Antibody variants against a PepSY domain-containing protein

The target is a PepSY domain-containing protein from Ferroplasmaceae, possibly just one domain of it, and the binder is an antibody Fv.

Target sequence: MDIQNLKDVKNVCLQNIKDIYGENIQEFTINSIVNNGNTWDVSTEFNFEGYHYTVYISLNSDGEIIKFNQVGKTKIG

Starting design: VH: EVQLVQSGAEVKKPGSSVKVSCKASGGNFSLSAFSWVRQAPGQGLEWMGGIILAPDTTNYAQKFQGRVTITADESTSTAYMELSSLRSEDTAVYYCARGTLSLIYYLDSWGQGTLVTVSS VL: NFMLTQPHSVSESPGKTVTISCTRSSGSIGGDGVYWYQQRPGSAPTTVIYRGDKRPSGVPDRFSGSIDSSSNSASLTISGLKTEDEADYYCQSYGGSEKIIVFGGGTKLTVL

The predicted pose of the binder on its target:
């Protein structure tokens, strides 16, 4: 899957998050997208099964995950 | 290129347990998903369960729930599958297979297989 | 849970075309969740089709995959059949709600 624009970045990130966590992702938000030449560095937040997550993802130009860092998981309440 | 090398063949008695290892080289271990698939003699492929390493999550086929434990050790780049309460029907070749976080259900690399024979 | 059903065996002569079906019992077969593996005797499986219709590097273009939503099935088609294609073939899909992987029963391809 080629990454050519910001819409591609958002779609790839959301689909990867759904595949890793589950389909019922709520409040998916991208806080930043930075193109570092050969990589896209993305900050995301979302809710899943009663928790709020913050996840940093780096993608290569083919849309493959090359870094994945769950930096936050807090109970919604 | 990802390579998966499994531990050697084992002969086990009914009621015992077996733990099979799968050492990965190449690729990024922490960005991997590993599945364990078995194949009884003359039979098809049967998925037992898998582990996603980031975030650390395991899922098991219902048939094996309660008997199988899948783990991974990042420091040695090794995934493990332990099957307990062995019966003769568990005689099979056990494969580890790897996917990436982007395609976790695509088993793009397979180990050579580990024969586990359960006999009295 | 669901099942994937494949014919037990198929056979055809070299140079001809064979199609192996994979029918899903419940839930949609569609989307990007169908994979095909080739297994020769004594060897681990290898991928010939991923995401329904895509070939990994090194897999000849005479291997193709397709989805038929109306019959809820996937197909692996091998054209220009060669003796080296003789193997067992498995389809595989994913049950997203339970995050499980399901294999078809396998199809033995004999090249006559």
């Amino acid at each position: 899957m080629d990454i050519q624009n910001l819409k591609d970045v958002k779609n790839v990130c959301l689909q990867n998050i759904k595949d890793i966590y589950g389909e019922n992702i709520q409040e998916f938000t991208i806080n930043s997208i930075v193109n570092n030449g050969n990589t896209w560095d993305v900050s995301t937040e979302f809710n899943f099964e009663g928790y709020h997550y913050t996840v940093y993802i780096s993608l290569n130009s083919d849309g493959e995950i090359i870094k994945f860092n769950q930096v936050g998981k807090t109970k919604i309440g | 290129e990802v390579q998966l090398v499994q531990s050697g063949a084992e002969v086990k008695k009914p009621g015992s347990s077996v733990k099979v290892s799968c050492k990965a080289s190449g690729g990024n271990f922490s960005l991997s998903a590993f599945s364990w698939v078995r194949q009884a003699p003359g039979q098809g492929l049967e998925w037992m369960g898998g582990i996603i390493l980031a975030p650390d999550t395991t899922n098991y086929a219902q048939k094996f729930q309660g008997r199988v434990t899948i783990t991974a050790d990042e420091s040695t780049s090794t995934a493990y599958m332990e099957l307990s309460s062995l019966r003769s029907e568990d005689t099979a070749v056990y494969y580890c297979a790897r996917g990436t976080l982007s395609l976790i259900y695509y088993l793009d690399s397979w180990g050579q297989g580990t024969l586990v024979t359960v006999s009295s | 849970n669901f099942m994937l059903t494949q014919p037990h065996s198929v056979s055809e002569s070299p140079g001809k075309t064979v199609t192996i079906s994979c029918t899903r019992s419940s839930g949609s077969i569609g989307g990007d969740g169908v994979y095909w593996y080739q297994q020769r005797p004594g060897s681990a499986p290898t991928t010939v089709i991923y995401r329904g219709d895509k070939r990994p590097s090194g897999v000849p273009d005479r291997f193709s995959g397709s989805i038929d939503s109306s019959s809820n099935s996937a197909s692996l088609t091998i054209s220009g059949l060669k003796t080296e294609d003789e193997a067992d073939y498995y389809c595989q899909s994913y049950g997203g709600s339970e995050k499980i992987i399901v294999f078809g029963g396998g199809t033995k391809l004999t090249v006559l």

The site joins a helical patch of the target, including Asp19, Ile20 and Tyr21, to a stretch running from Ile65 in a loop into a strand at Ile66, Lys67 and Phe68. It offers nonpolar side chains alongside backbone groups that can form hydrogen bonds. Numbering is sequential along each chain and follows no antibody scheme. All structures and outcomes here are computed predictions, untested by experiment.

Step 1 combines heavy-chain L31V and A54V, and in a word, predicted binding is worse. In the starting design, heavy-chain Leu31 in CDR-H1 lies along target Ile65, Ile66, Lys67 and Phe68, while Ala54 in CDR-H2 touches that same phenylalanine. The variant cannot be placed reliably on the target. Valine may be too short at one position or too bulky at the other, but the pair cannot separate these possibilities. Neither edit is kept.

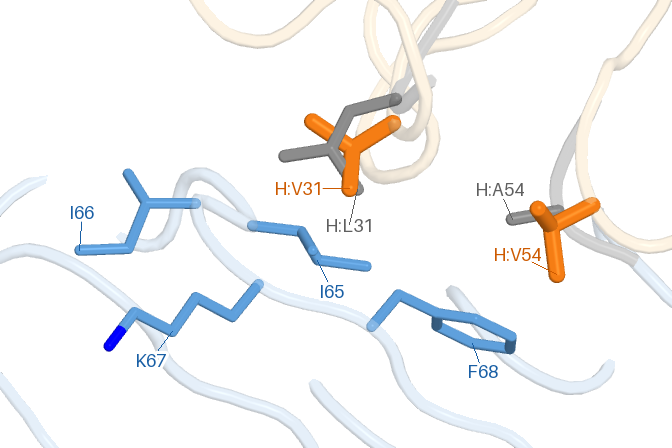
Heavy-chain L31V and A54V beside target Ile65, Ile66, Lys67 and Phe68, with old side chains gray, new ones orange and target residues blue. Each close-up shows one of several predicted models, with close polar atoms joined by dashes; the text goes by what most predictions agree on, which may be fewer bonds.

Step 2 makes heavy-chain L31Q, under which modelled binding is worse. Again there is no dependable bound structure to inspect. Glutamine puts a polar amide where leucine meets a largely nonpolar surface, which plausibly makes burial less favorable. The starting design remains the best design so far.

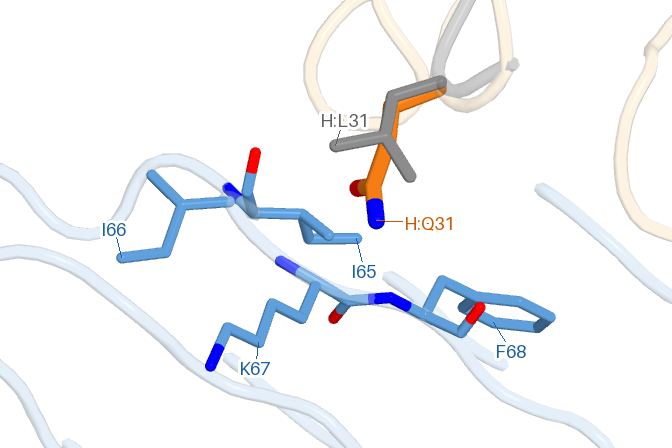
Heavy-chain L31Q, laid onto the earlier design's pose, near target Ile65, Ile66, Lys67 and Phe68.

In step 3, the heavy-chain P55I variant is predicted to bind better. Both proline and isoleucine at this CDR-H2 position rest against target Ile20, Tyr21 and Phe68, bridging helix and strand. Since the partners are unchanged, the gain may come from isoleucine filling the space more fully, or from releasing proline's constraint on the loop. P55I is carried forward.

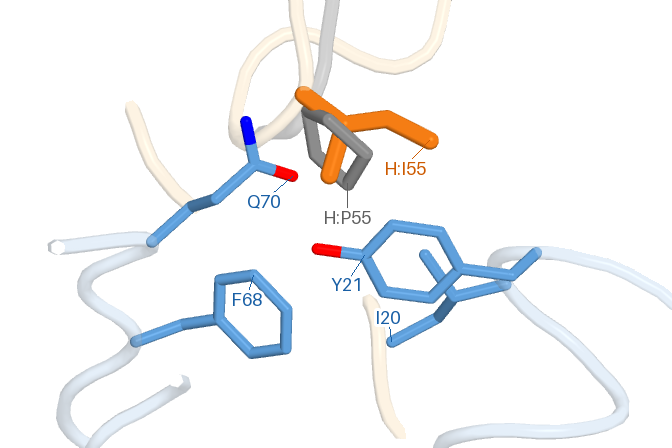
Heavy-chain P55I with target Ile20, Tyr21, Phe68 and Gln70.

Bearing heavy-chain S30Y and L53I in step 4, the binder is expected to hold the target more strongly. Ser30 in CDR-H1 has no lasting contact, whereas Tyr30 forms a hydrogen bond to the backbone of target Phe68. Position 53 in CDR-H2 has no consistent target partner before or after. The new bond is an appealing explanation, though neither edit is tried alone. Both join the best design so far.

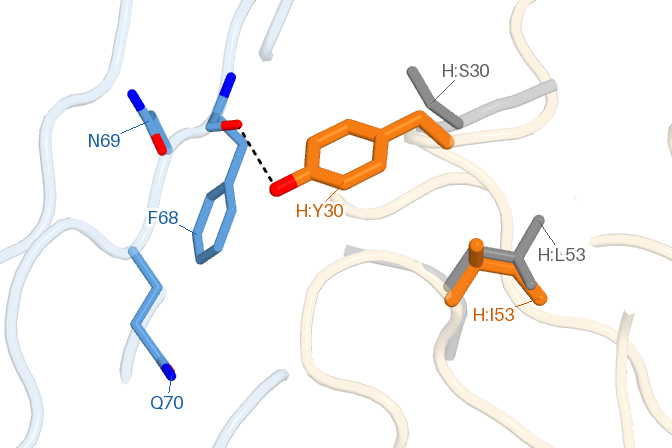
Heavy-chain S30Y and L53I with target Phe68, Asn69 and Gln70.

Step 5 is light-chain G31R, and the word for its predicted effect is neutral. Neither glycine nor arginine at this CDR-L1 position engages the target consistently, so the added charge probably stays in solvent. The edit is not kept.

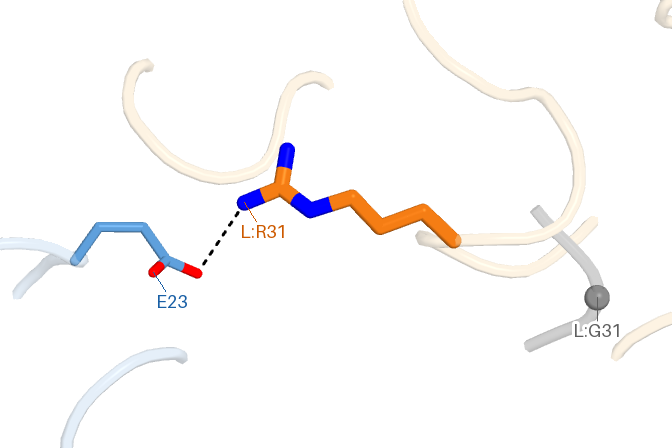
Light-chain G31R near target Glu23, with the old binder laid onto the new pose.

Under heavy-chain I55P in step 6, computed binding is worse. Isoleucine reaches target Ile20, Tyr21 and Phe68, but the restored proline now meets only Phe68. This reversal agrees with step 3 and suggests that a firm bridge to the helix matters. Heavy-chain Ile55 stays.

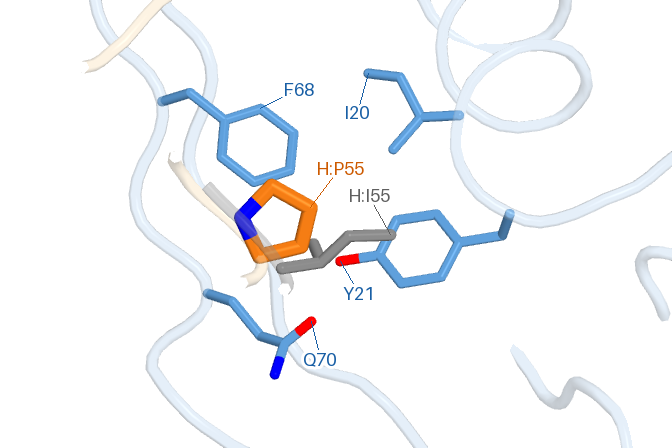
Heavy-chain I55P with target Ile20, Tyr21, Phe68 and Gln70.

In step 7, the heavy-chain L101F variant is predicted to bind far worse. Leucine in CDR-H3 sits against target Ile20, Ile65 and Phe68, and so does phenylalanine, so the contacts do not explain the drop. A broad, rigid ring may simply fit this space poorly despite being nonpolar. Leucine is retained.

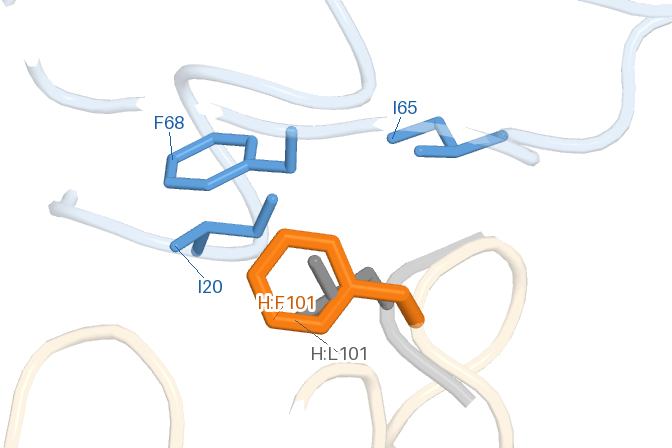
Heavy-chain L101F with target Ile20, Ile65 and Phe68.

With heavy-chain G99A in step 8, the binder attaches more strongly in the prediction. Neither residue at this CDR-H3 position makes sustained contact with the target, and heavy-chain Leu101 even loses its contact with target Ile65. The benefit is presumably indirect: alanine allows fewer backbone conformations than glycine and could steady the loop. G99A enters the best design so far.

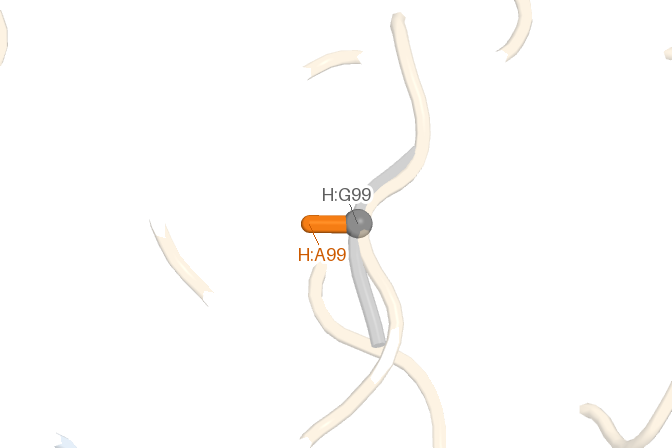
Heavy-chain G99A, with no target residue close enough to be drawn.

Step 9 tries heavy-chain L31M, and the one-word summary of modelled binding is worse. Leucine now lies against target Ile66, Lys67 and Phe68, while methionine meets Ile65, Ile66 and Lys67 and leaves Phe68. Hydrogen bonds to the target backbone also disappear, from heavy-chain Tyr30 to Phe68 and from light-chain Lys99 to Tyr21. The longer, more flexible side chain may shift how the whole antibody sits. The edit is dropped.

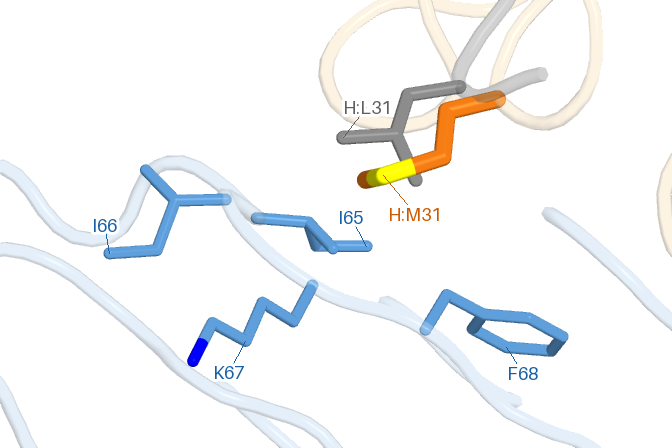
Heavy-chain L31M with target Ile65, Ile66, Lys67 and Phe68.

Under heavy-chain L31Y in step 10, predicted binding is far worse. Tyrosine keeps target Lys67 and Phe68 but gives up Ile66. Heavy-chain Tyr30 loses its bond to the Phe68 backbone, and a new contact between heavy-chain Ser102 and target Glu64 evidently does not compensate. Taken with the valine, glutamine and methionine variants, this suggests that the position needs leucine's shape as well as its nonpolar character. Leucine stays.

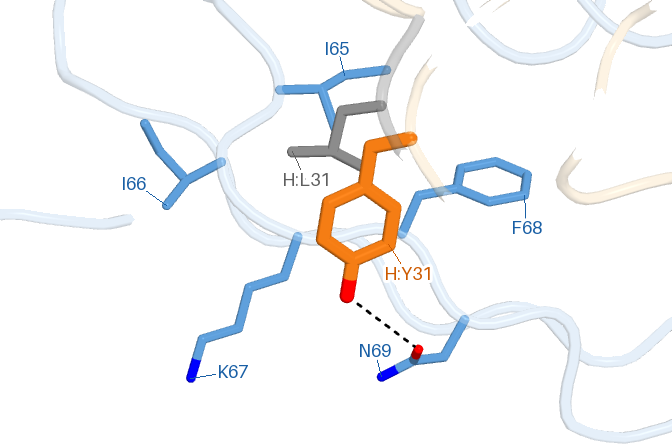
Heavy-chain L31Y with the target stretch from Ile65 to Asn69.

In step 11, the variant with heavy-chain Y30R and light-chain K99A is expected to bind far worse. Arginine forfeits tyrosine's bond to the target Phe68 backbone and only grazes target Leu6. In CDR-L3, Lys99 bonds to the backbone of target Ile20 and Tyr21 and leans on Tyr21, all of which alanine loses. The antibody also adopts a different pose. These polar anchors may help set its orientation, though their separate contributions are unknown. Both edits are discarded.

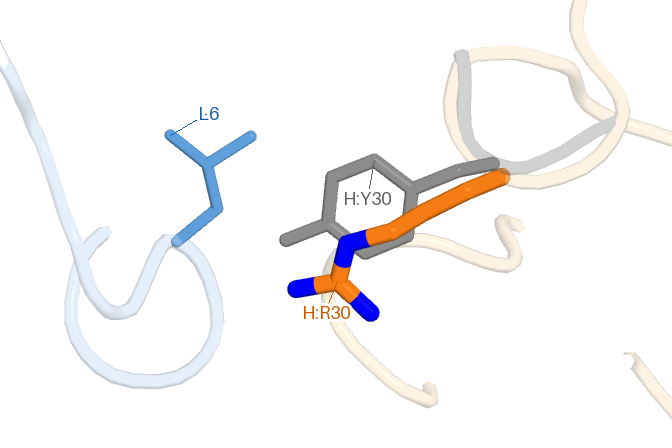
Heavy-chain Y30R near target Leu6, with the old binder laid onto the new pose.

Bearing heavy-chain I104P in step 12, the binder is computed to bind far less strongly. Ile104 in CDR-H3 nestles against target Asp19 and Ile20, whereas the proline variant has no trustworthy placement. Proline shortens the side chain's reach, removes a backbone hydrogen-bond donor and restricts rotation, so it could distort the loop as well as weaken packing. Isoleucine is kept.

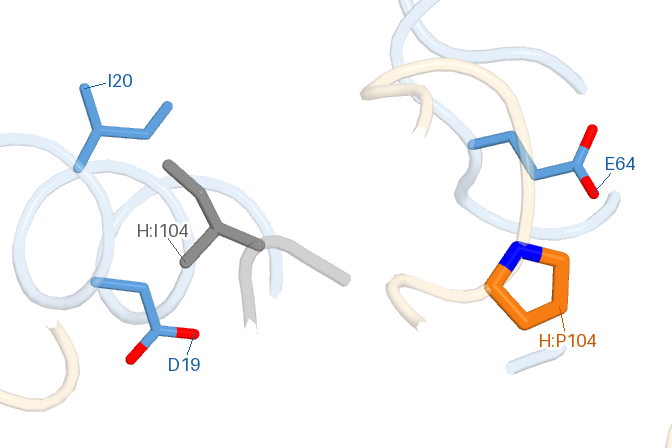
Heavy-chain I104P, laid onto the earlier design's pose, near target Asp19, Ile20 and Glu64.

Step 13 is heavy-chain Y105F, and in a word, the prediction is neutral. This CDR-H3 tyrosine forms a hydrogen bond with target Asp19 in the starting design, but only rests against it in the best design so far. Phenylalanine does likewise, suggesting that the hydroxyl is dispensable here. Light-chain Lys99 loses its bond to the target Tyr21 backbone without an evident net cost. The edit is not adopted.

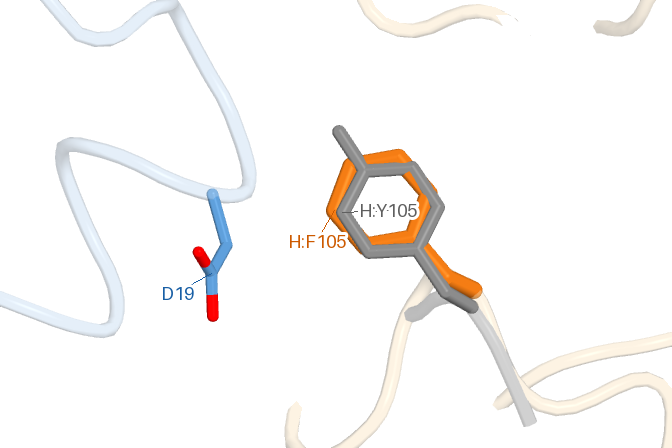
Heavy-chain Y105F with target Asp19.

Under heavy-chain I55Y and light-chain K99R in step 14, modelled binding is far worse. The original residues both engage target Ile20 and Tyr21, with the isoleucine also reaching Phe68, but the variant's position is too uncertain to assign contacts. Tyrosine might crowd the nonpolar patch, or arginine might miss lysine's hydrogen-bond geometry. Neither edit can be blamed alone, and neither is kept.

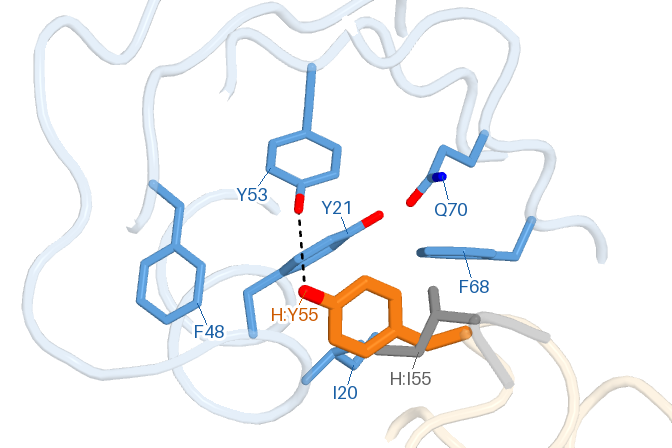
Heavy-chain I55Y with target Ile20, Tyr21, Phe48, Tyr53, Phe68 and Gln70.

In step 15, the heavy-chain L101M and I104N variant is predicted to bind worse. Methionine preserves leucine's contacts with target Ile20 and Phe68. Asparagine trades packing against target Asp19 and Ile20 for a hydrogen bond to the Asp19 backbone, while heavy-chain Ser102 loses its bond to the target Ile65 backbone. The new bond apparently does not repay the losses, although either edit could be responsible. Both are set aside.

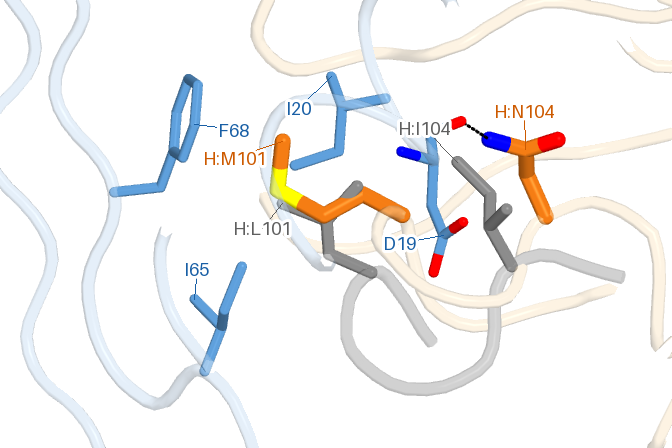
Heavy-chain L101M and I104N with target Asp19, Ile20, Ile65 and Phe68.

The best design overall is the one from step 8, carrying heavy-chain S30Y, L53I, P55I and G99A. Its predicted binding is far better than that of the starting design, and confidence in its modelled interface is moderate.

Final design: VH: EVQLVQSGAEVKKPGSSVKVSCKASGGNFYLSAFSWVRQAPGQGLEWMGGIIIAIDTTNYAQKFQGRVTITADESTSTAYMELSSLRSEDTAVYYCARATLSLIYYLDSWGQGTLVTVSS VL: NFMLTQPHSVSESPGKTVTISCTRSSGSIGGDGVYWYQQRPGSAPTTVIYRGDKRPSGVPDRFSGSIDSSSNSASLTISGLKTEDEADYYCQSYGGSEKIIVFGGGTKLTVL

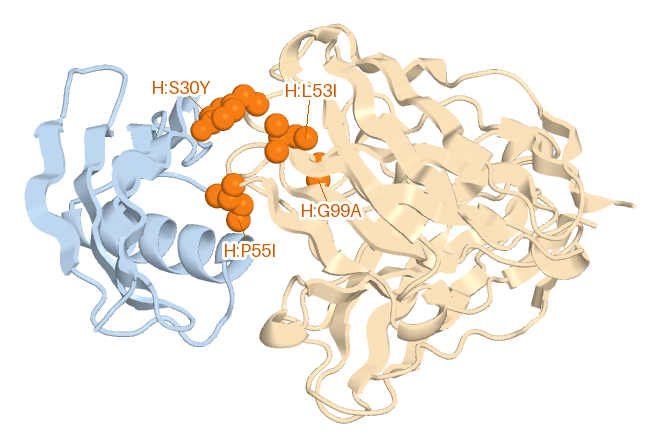
The whole final complex, with the target pale blue, the binder pale orange and side chains that differ from the start as orange spheres.

For this target, the predictions favor closely fitting aliphatic side chains around its Ile20 and Phe68. Heavy-chain Leu31 covers the strand, Ile55 and Leu101 bridge strand and helix, and Ile104 lies on the helix. Heavy-chain Ile52 and Ala54 add to the packing, and either tyrosine or phenylalanine serves at heavy-chain position 105, against target Asp19.

Around that core, the favored design bonds to the target backbone through heavy-chain Tyr30 and Ser102 and light-chain Lys99, although no single edit isolates their roles. Away from the contacts, alanine is preferred to glycine at heavy-chain position 99. Within the heavy chain, the predictions advise against aromatic rings at 31 and 101, glutamine or methionine at 31, and proline at 55 and 104. They also argue, from paired edits only, for caution with tyrosine at heavy-chain position 55 and with replacing heavy-chain Tyr30 or light-chain Lys99.